Q: The target is aminobenzoate oxygenase from Pseudomonadota, or possibly one domain of it, and the binder is a 65-residue minibinder.

Target sequence: MTIAYDLPFERWASTAKVRGEIPSHQATEMDWTRGLLFTPELVPSVSHPLVARRGPEAARWLLAQALFSNLEFTQVLEHEVVNHAVYSIARGRSGFDLPGAMVADAWNILVDESYHGKITADLSRLAEARTGIRNHAPRVPAFFLRLQREVARADPALRPLLPIFFCSISETLITKNLVEVPRDPRVIAPIRQVMKDHAEDESKHHRFFASFIAQAWPQLPETLKAKIGPLLPKFISIFIDPDIVFIRSQLREIGLGEDDADQVIFDCYSEASLAESRRNGARSSISALRKAGVADSAYLRDEMHRYGLSMDIPEGVAA

Starting binder: MKDLEELDDEAEDKLIEMVQRGKSVEEIVEVVNSLGESAWPIAKLYMSNIGYSPEKIEEVEKKLK

Predicted structure:
Amino acid sequence: MTIAYDLPFERWASTAKVRGEIPSHQATEMDWTRGLLFTPELVPSVSHPLVARRGPEAARWLLAQALFSNLEFTQVLEHEVVNHAVYSIARGRSGFDLPGAMVADAWNILVDESYHGKITADLSRLAEARTGIRNHAPRVPAFFLRLQREVARADPALRPLLPIFFCSISETLITKNLVEVPRDPRVIAPIRQVMKDHAEDESKHHRFFASFIAQAWPQLPETLKAKIGPLLPKFISIFIDPDIVFIRSQLREIGLGEDDADQVIFDCYSEASLAESRRNGARSSISALRKAGVADSAYLRDEMHRYGLSMDIPEGVAA
Amino acid sequence: MKDLEELDDEAEDKLIEMVQRGKSVEEIVEVVNSLGESAWPIAKLYMSNIGYSPEKIEEVEKKLK
């Protein structure tokens, strides 16, 4: 059953954050000194005994780097992945027969994501200036390198399709940072507000890409479905899994030796913990995949199990 | 392109860390050689994605074992 396109951008001109006031960065110097830079529960290493004994400045450093990593991830995702995909849709060059309203609405996503890139870049610079903590997050994050490796490995016929399907997965996932940080009163208000504004635009994008999957998947020949389907669980992992390389580097930066940093990672980012995060974040994407008929791929089910995922997610656990 | 499939996750993580740190030609050669011949095609891809110059990429390639 194909999901009808429900016009999620019908009220875009009056509801989109790019159409409103730029977020206020009104916070006192005391707020920047005392407030948290990120939600600590999203950075489990911060509470580890080996980190706690390094003192509150080490914890603050790690929270700052988690913020910066999130902002760099967002900028690259929105520009290099989402806007690339939606521009191809907006120009009628996706290779799929899509509703005219959907093609037109792809421009609205491009505008929204360009704005989110701008405000997250501004927040990163503001946070550096106010805290004196330099952003160590890589300008090209690991998720993008891993995505590009998958694209480069793929058969030539798949290469233009993989970025669009990765974009569709990423836009239908539940982004824990965007849910939790805006609602955490311990986090400094400018950070909360920027992430809140981003989160409020995302429901339209989610509805768009859920519909896109339902429209596009049935149009693929079976040979391409058999090759794309098994990659989708890996795309979930590429998006959701924490950047262990960066996390380890920042544990070393606060003074942990190699063995201690490895112990923190082992205790805080076990494979079981990663699998649980994938299940929790993937509920909406898996629902969209199931509704689009992607679940019929037997190869997908084998790959789902490899990442601790299942197409048979029980009702009532959706976010 | 077939060589892109032969690197395990730990070795891939080492390559990602190396290319993100913006290392010298000599440092890149050392890491790639330590990981074996299948590492270079992946390292080259990552260097290109990050924006290393074609000249630096070629210089590394000439110095590999």

Where does the binder sit?

A: On a mostly helical patch of the target, with nonpolar residues such as P138, V140, L145, A152 and V245 alongside the arginines R146, R149 and R153. The binder meets it with an N-terminal loop and helices 1 and 3. Every structure and binding verdict here comes from computation, not experiment.

Q: Each step is compared with the parent sequence, the best design so far. Are the binder mutations E17R and I42V together likely to make it stickier?

A: No, likely far less sticky. In the parent sequence, E17 in helix 1 rests against target V245, and I42 in helix 3 against target R149. The variant has no reliable predicted placement. A new positive charge may suit this arginine-rich site poorly, but the two effects cannot be separated.

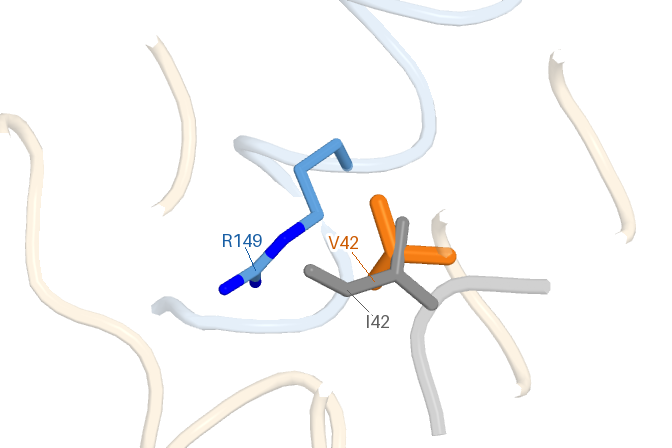
I42V beside target R149, with the old side chain in gray, the new one in orange and the target in blue. The close-ups each come from a single predicted structure, whose polar contacts are dashed; the text counts only contacts that most of the models share.

Q: Does the L4F variant bind more tightly or more loosely?

A: Neither; it is predicted to bind about as well, so leucine stays. Both side chains lie against target A152 and R153, although this loop position loses its backbone hydrogen bond to target R149. The larger ring appears to add little.

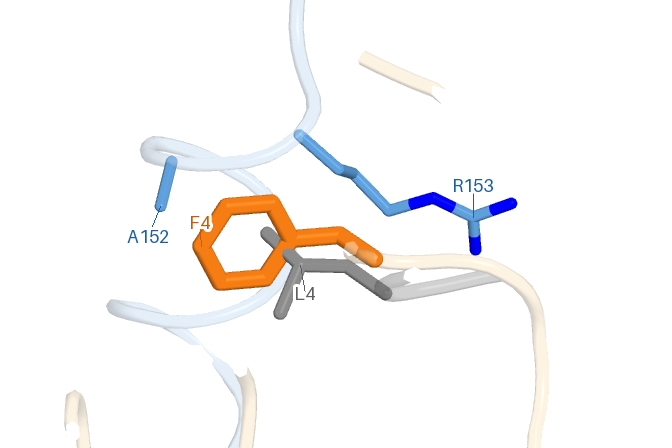
L4F with target A152 and R153.

Q: Is the version combining L4F and L45A a better binder?

A: No, it is predicted to be far poorer. Binder L45 in helix 3 normally contacts target R149 and A152, and the variant finds no convincing pose. Since L4F alone is neutral, L45A is the likely cause, perhaps because alanine is too short to cover that surface.

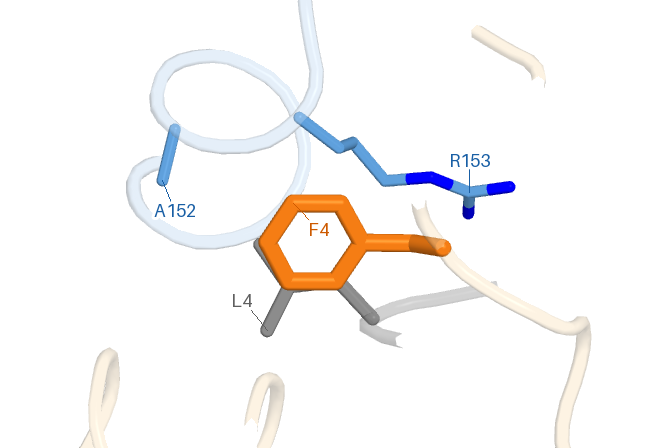
The L4F mutation of this pair, with target A152 and R153.

Q: Is E17L an improvement or a regression?

A: A large predicted regression. Leucine might seem a natural partner for target V245, which E17 touches, yet the binder's placement becomes uncertain. That contact does not explain the loss.

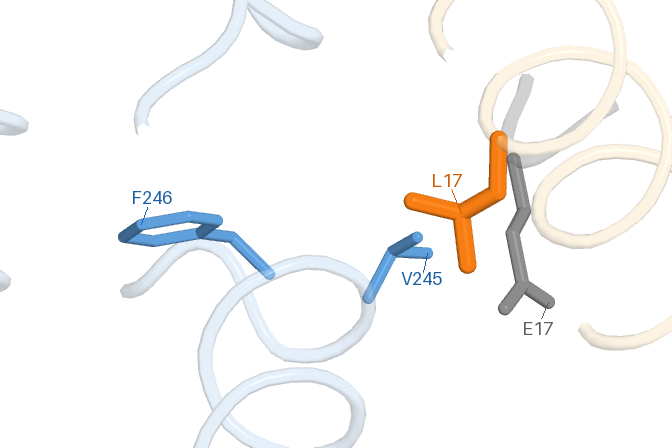
E17L overlaid on the parent pose, near target V245 and F246.

Q: What is the expected binding consequence of Y46F?

A: Improvement. The helix 3 ring still sits against target L145 and R149, and binder E12 gains a salt bridge to target R146. Removing the hydroxyl may suit the nonpolar surroundings of L145. This variant becomes the parent sequence.

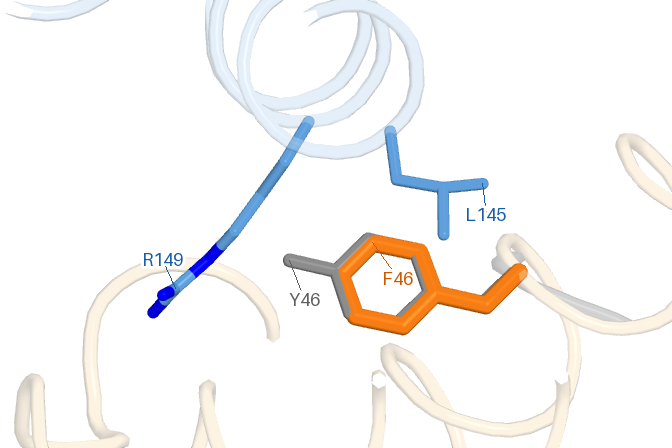
Y46F with target L145 and R149.

Q: Is E6D likely to make the binder stickier?

A: No, likely unchanged. This loop residue only grazes target R149 at either length and keeps its negative charge. E6 is retained.

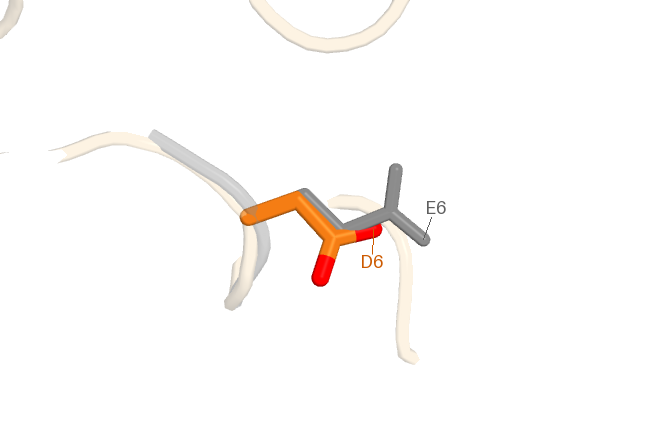
E6D, with no target residue near enough to draw.

Q: Does V19K tighten or loosen binding?

A: It loosens predicted binding greatly. V19 in helix 1 just brushes target L145, and with lysine no dependable pose emerges. A long, charged side chain may be hard to accommodate beside that nonpolar residue.

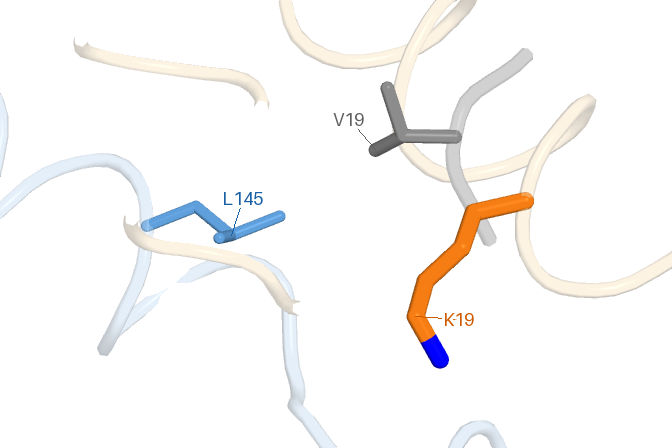
V19K overlaid on the parent pose, near target L145.

Q: Do L4E and Q20E together make a better binder?

A: No, a much poorer one in the prediction. Position 4 gives up its contact with target A152 and its backbone hydrogen bond to R149, and scarcely reaches R153. Position 20 in helix 1 stays against target P138 but loses its hydrogen bond to the V140 backbone, plausibly because glutamate lacks glutamine's amide donor. Either mutation could be responsible.

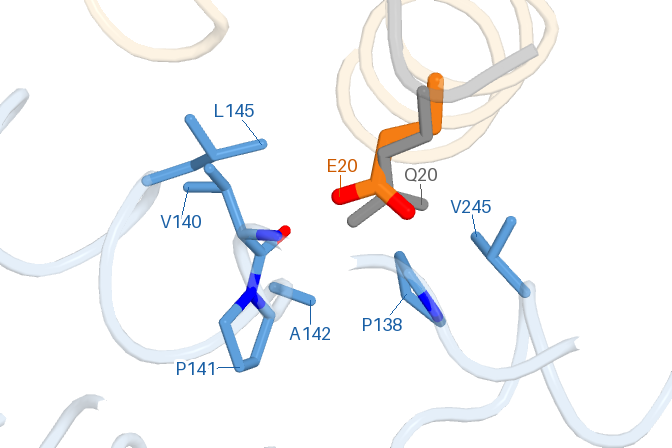
Q20E with target residues including P138, V140 and L145.

Q: Is Q20H an improvement or a regression?

A: Neither; its computed binding is on par, and Q20 stays. Histidine, which can also donate a hydrogen bond, preserves both the bond to the target V140 backbone and the P138 contact. It reaches target L145 too, while binder I50 loses touch with that residue.

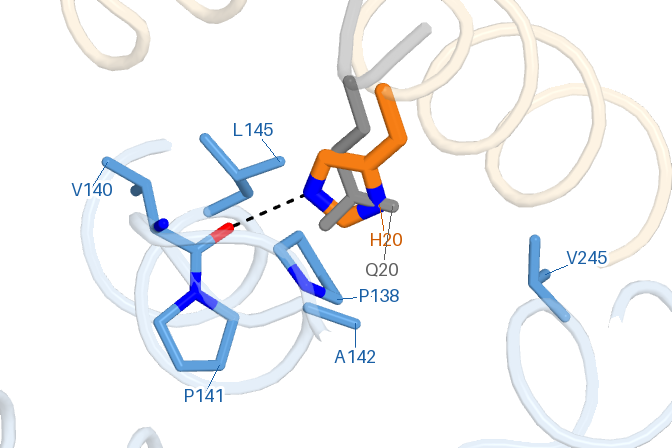
Q20H with target residues including P138, V140 and L145.

Q: What verdict describes the predicted effect of I42T?

A: Improvement. Threonine keeps isoleucine's contact with target R149 and adds a hydrogen bond to it, so a small polar side chain seems to suit this arginine. Binder E5 also gains a backbone hydrogen bond to R149, while E12 loses its packing and salt bridge there and I50 separates from target L145. I42T joins Y46F in the parent sequence.

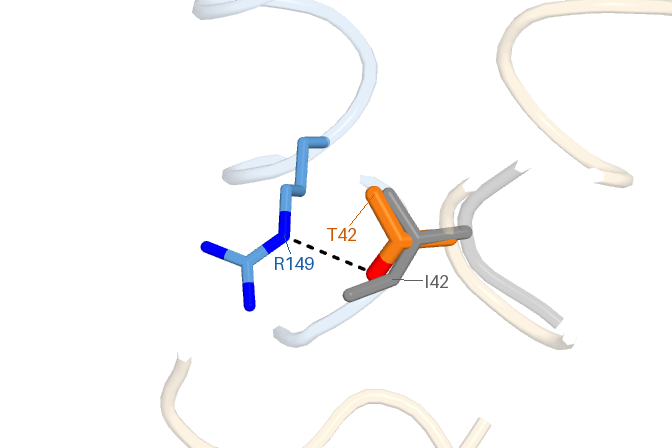
I42T with target R149.

Q: Is E6L likely to make the binder stickier?

A: No, likely far less sticky. E6 only skims target R149 and R153, yet the leucine variant cannot be placed with confidence. Since aspartate is tolerated in an earlier step, negative charge near these arginines may matter more than the light contact suggests.

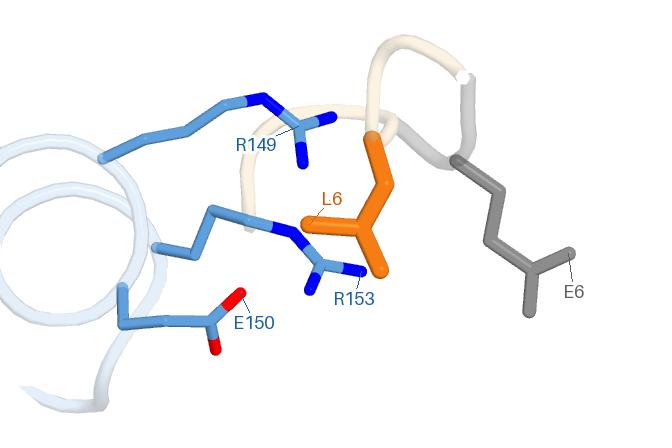
E6L overlaid on the parent pose, near target R149, E150 and R153.

Q: Does L4I bind more tightly or more loosely than the parent sequence?

A: Neither; modelled binding is about the same. Isoleucine keeps the contacts with target A152 and R153 and adds R149, but lacks the backbone hydrogen bond that L4 now makes to R153. Binder I50 regains target L145. The changes may offset each other, and L4 stays.

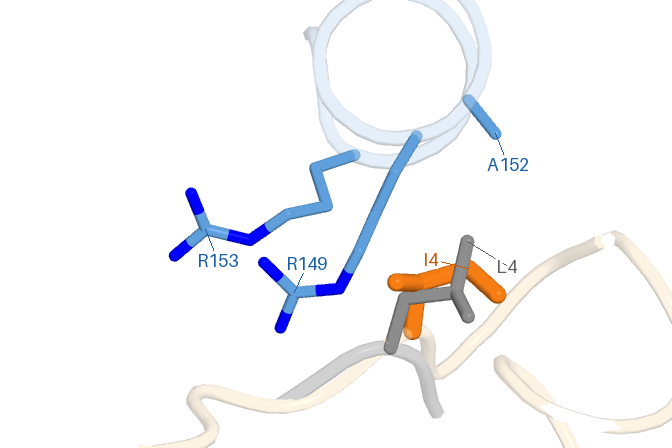
L4I with target R149, A152 and R153.

Q: Is the Q20I version a better binder?

A: No, it is predicted to be far poorer. Isoleucine touches target P138 and L145, and binder E12 recovers its salt bridge to target R149, but the hydrogen bond to the V140 backbone disappears. Histidine makes the same nonpolar contacts, keeps that bond and is tolerated, which points to the bond as the important feature.

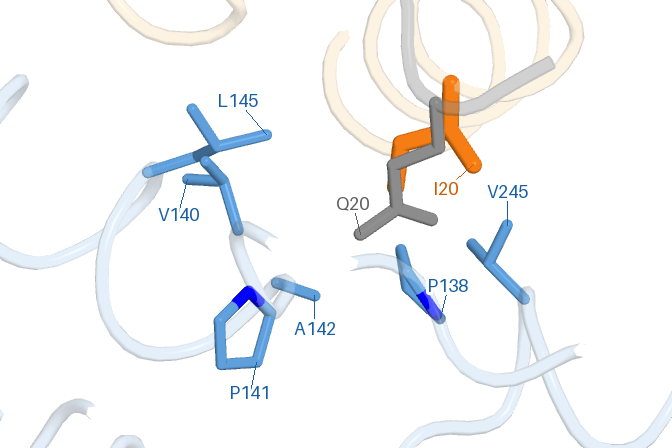
Q20I with target residues including P138, V140 and L145.

Q: Is E12H with I16V an improvement or a regression?

A: A severe predicted regression. In the parent's helix 1, E12 forms a salt bridge with target R146, and I16 nestles among target A142, L145 and R146. The variant has no trustworthy pose. Losing the charge, shortening the nonpolar side chain, or both could account for that.

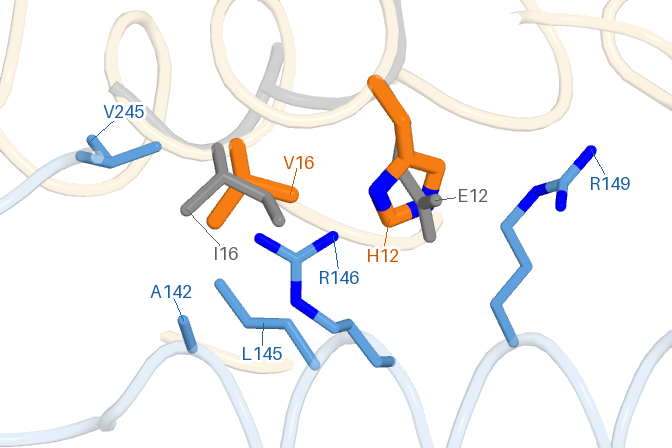
E12H and I16V overlaid on the parent pose, near target A142, L145, R146, R149 and V245.

Q: What is expected of binding with T42N and I50R?

A: Decline, and a steep one. Asparagine still hydrogen-bonds to target R149 but no longer packs against it. Arginine at helix 3 position 50 keeps the contact with target V140, bringing a charge to a nonpolar spot. Binder N49 loses target L145, while E12 gains contacts with target R146 and R149, and Q20 with L145. Neither mutation can be singled out, and both are dropped.

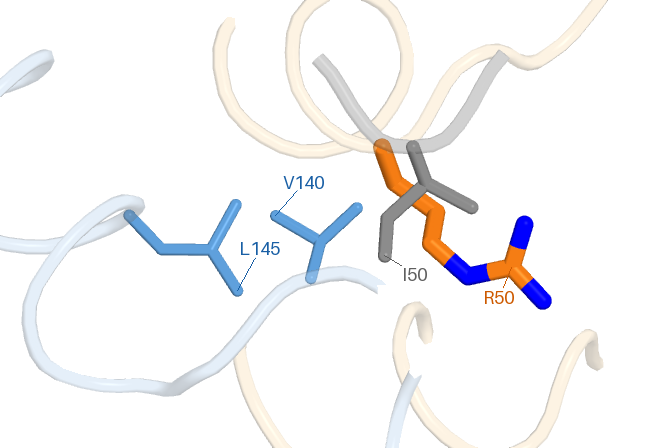
I50R with target V140 and L145.

Q: Are D13N and N49V likely to make the binder stickier?

A: Yes, likely stickier. In helix 1, N13 trades a salt bridge with target R146 for a hydrogen bond and stays against V245. In helix 3, V49 keeps target L145 and Q148 and adds F144, while binder I50 regains L145. Better nonpolar coverage is a plausible reason, though neither mutation is tested alone. Both enter the parent sequence.

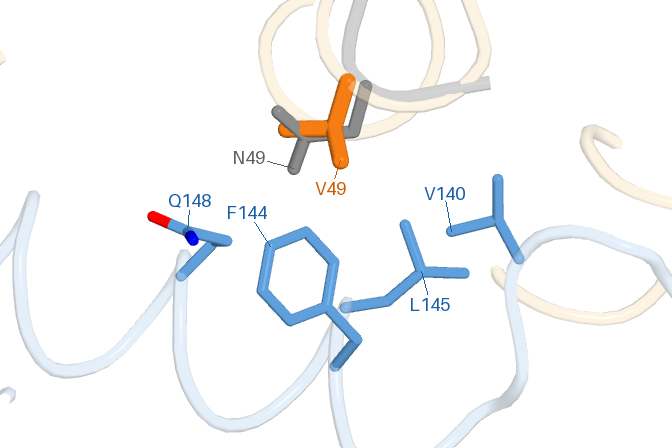
N49V with target V140, F144, L145 and Q148.

Q: On this parent sequence, does L4F bind more tightly or more loosely?

A: Neither; predicted binding is again about equal. Phenylalanine meets target A152 and R153 just as leucine does, and the mutation is not kept.

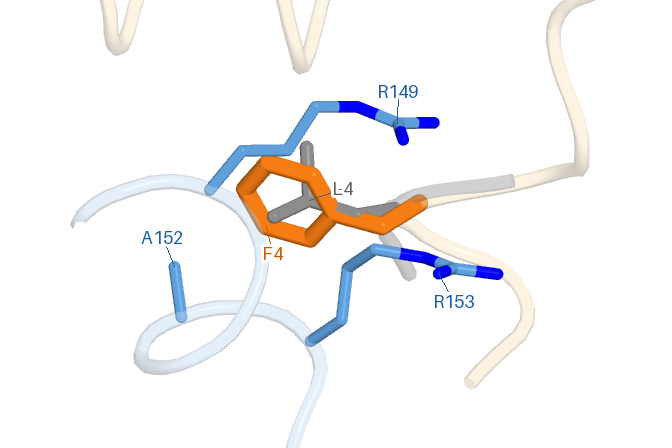
L4F with target R149, A152 and R153.

Q: Which design is best overall?

A: The one carrying D13N, I42T, Y46F and N49V. It has a confidently modelled interface and is predicted to bind far better than the starting binder.

Final sequence: MKDLEELDDEAENKLIEMVQRGKSVEEIVEVVNSLGESAWPTAKLFMSVIGYSPEKIEEVEKKLK

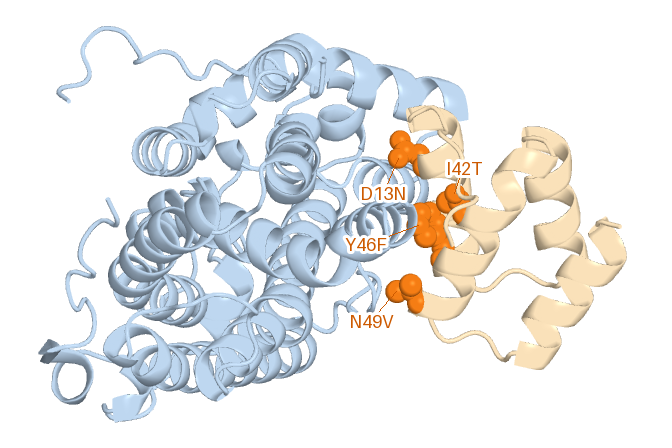
The whole final complex, with the target in pale blue, the binder in pale orange and the side chains that differ from the start as orange spheres.

Q: What does this target want from a binder?

A: The predictions favor nonpolar side chains around target L145, supplied by binder I16, F46, V49 and I50, with L45 covering target R149 and A152. At position 46, phenylalanine is preferred to tyrosine. Position 4 accepts leucine, isoleucine or phenylalanine.

They also favor polar partners for the target's arginines. Binder T42 both packs against and hydrogen-bonds to R149, and N13 hydrogen-bonds to R146. In the final model, binder E12 forms salt bridges with R146 and R149, and E6 with R153. Binder position 20 appears to need a hydrogen-bond donor for the target V140 backbone, such as glutamine or histidine.

The predictions disfavor leucine in place of binder E6 or E17, lysine at 19, isoleucine at 20 and, most likely, alanine at 45. The pairs E17R with I42V, L4E with Q20E, E12H with I16V, and T42N with I50R also fare badly, though each mutation's share is unresolved.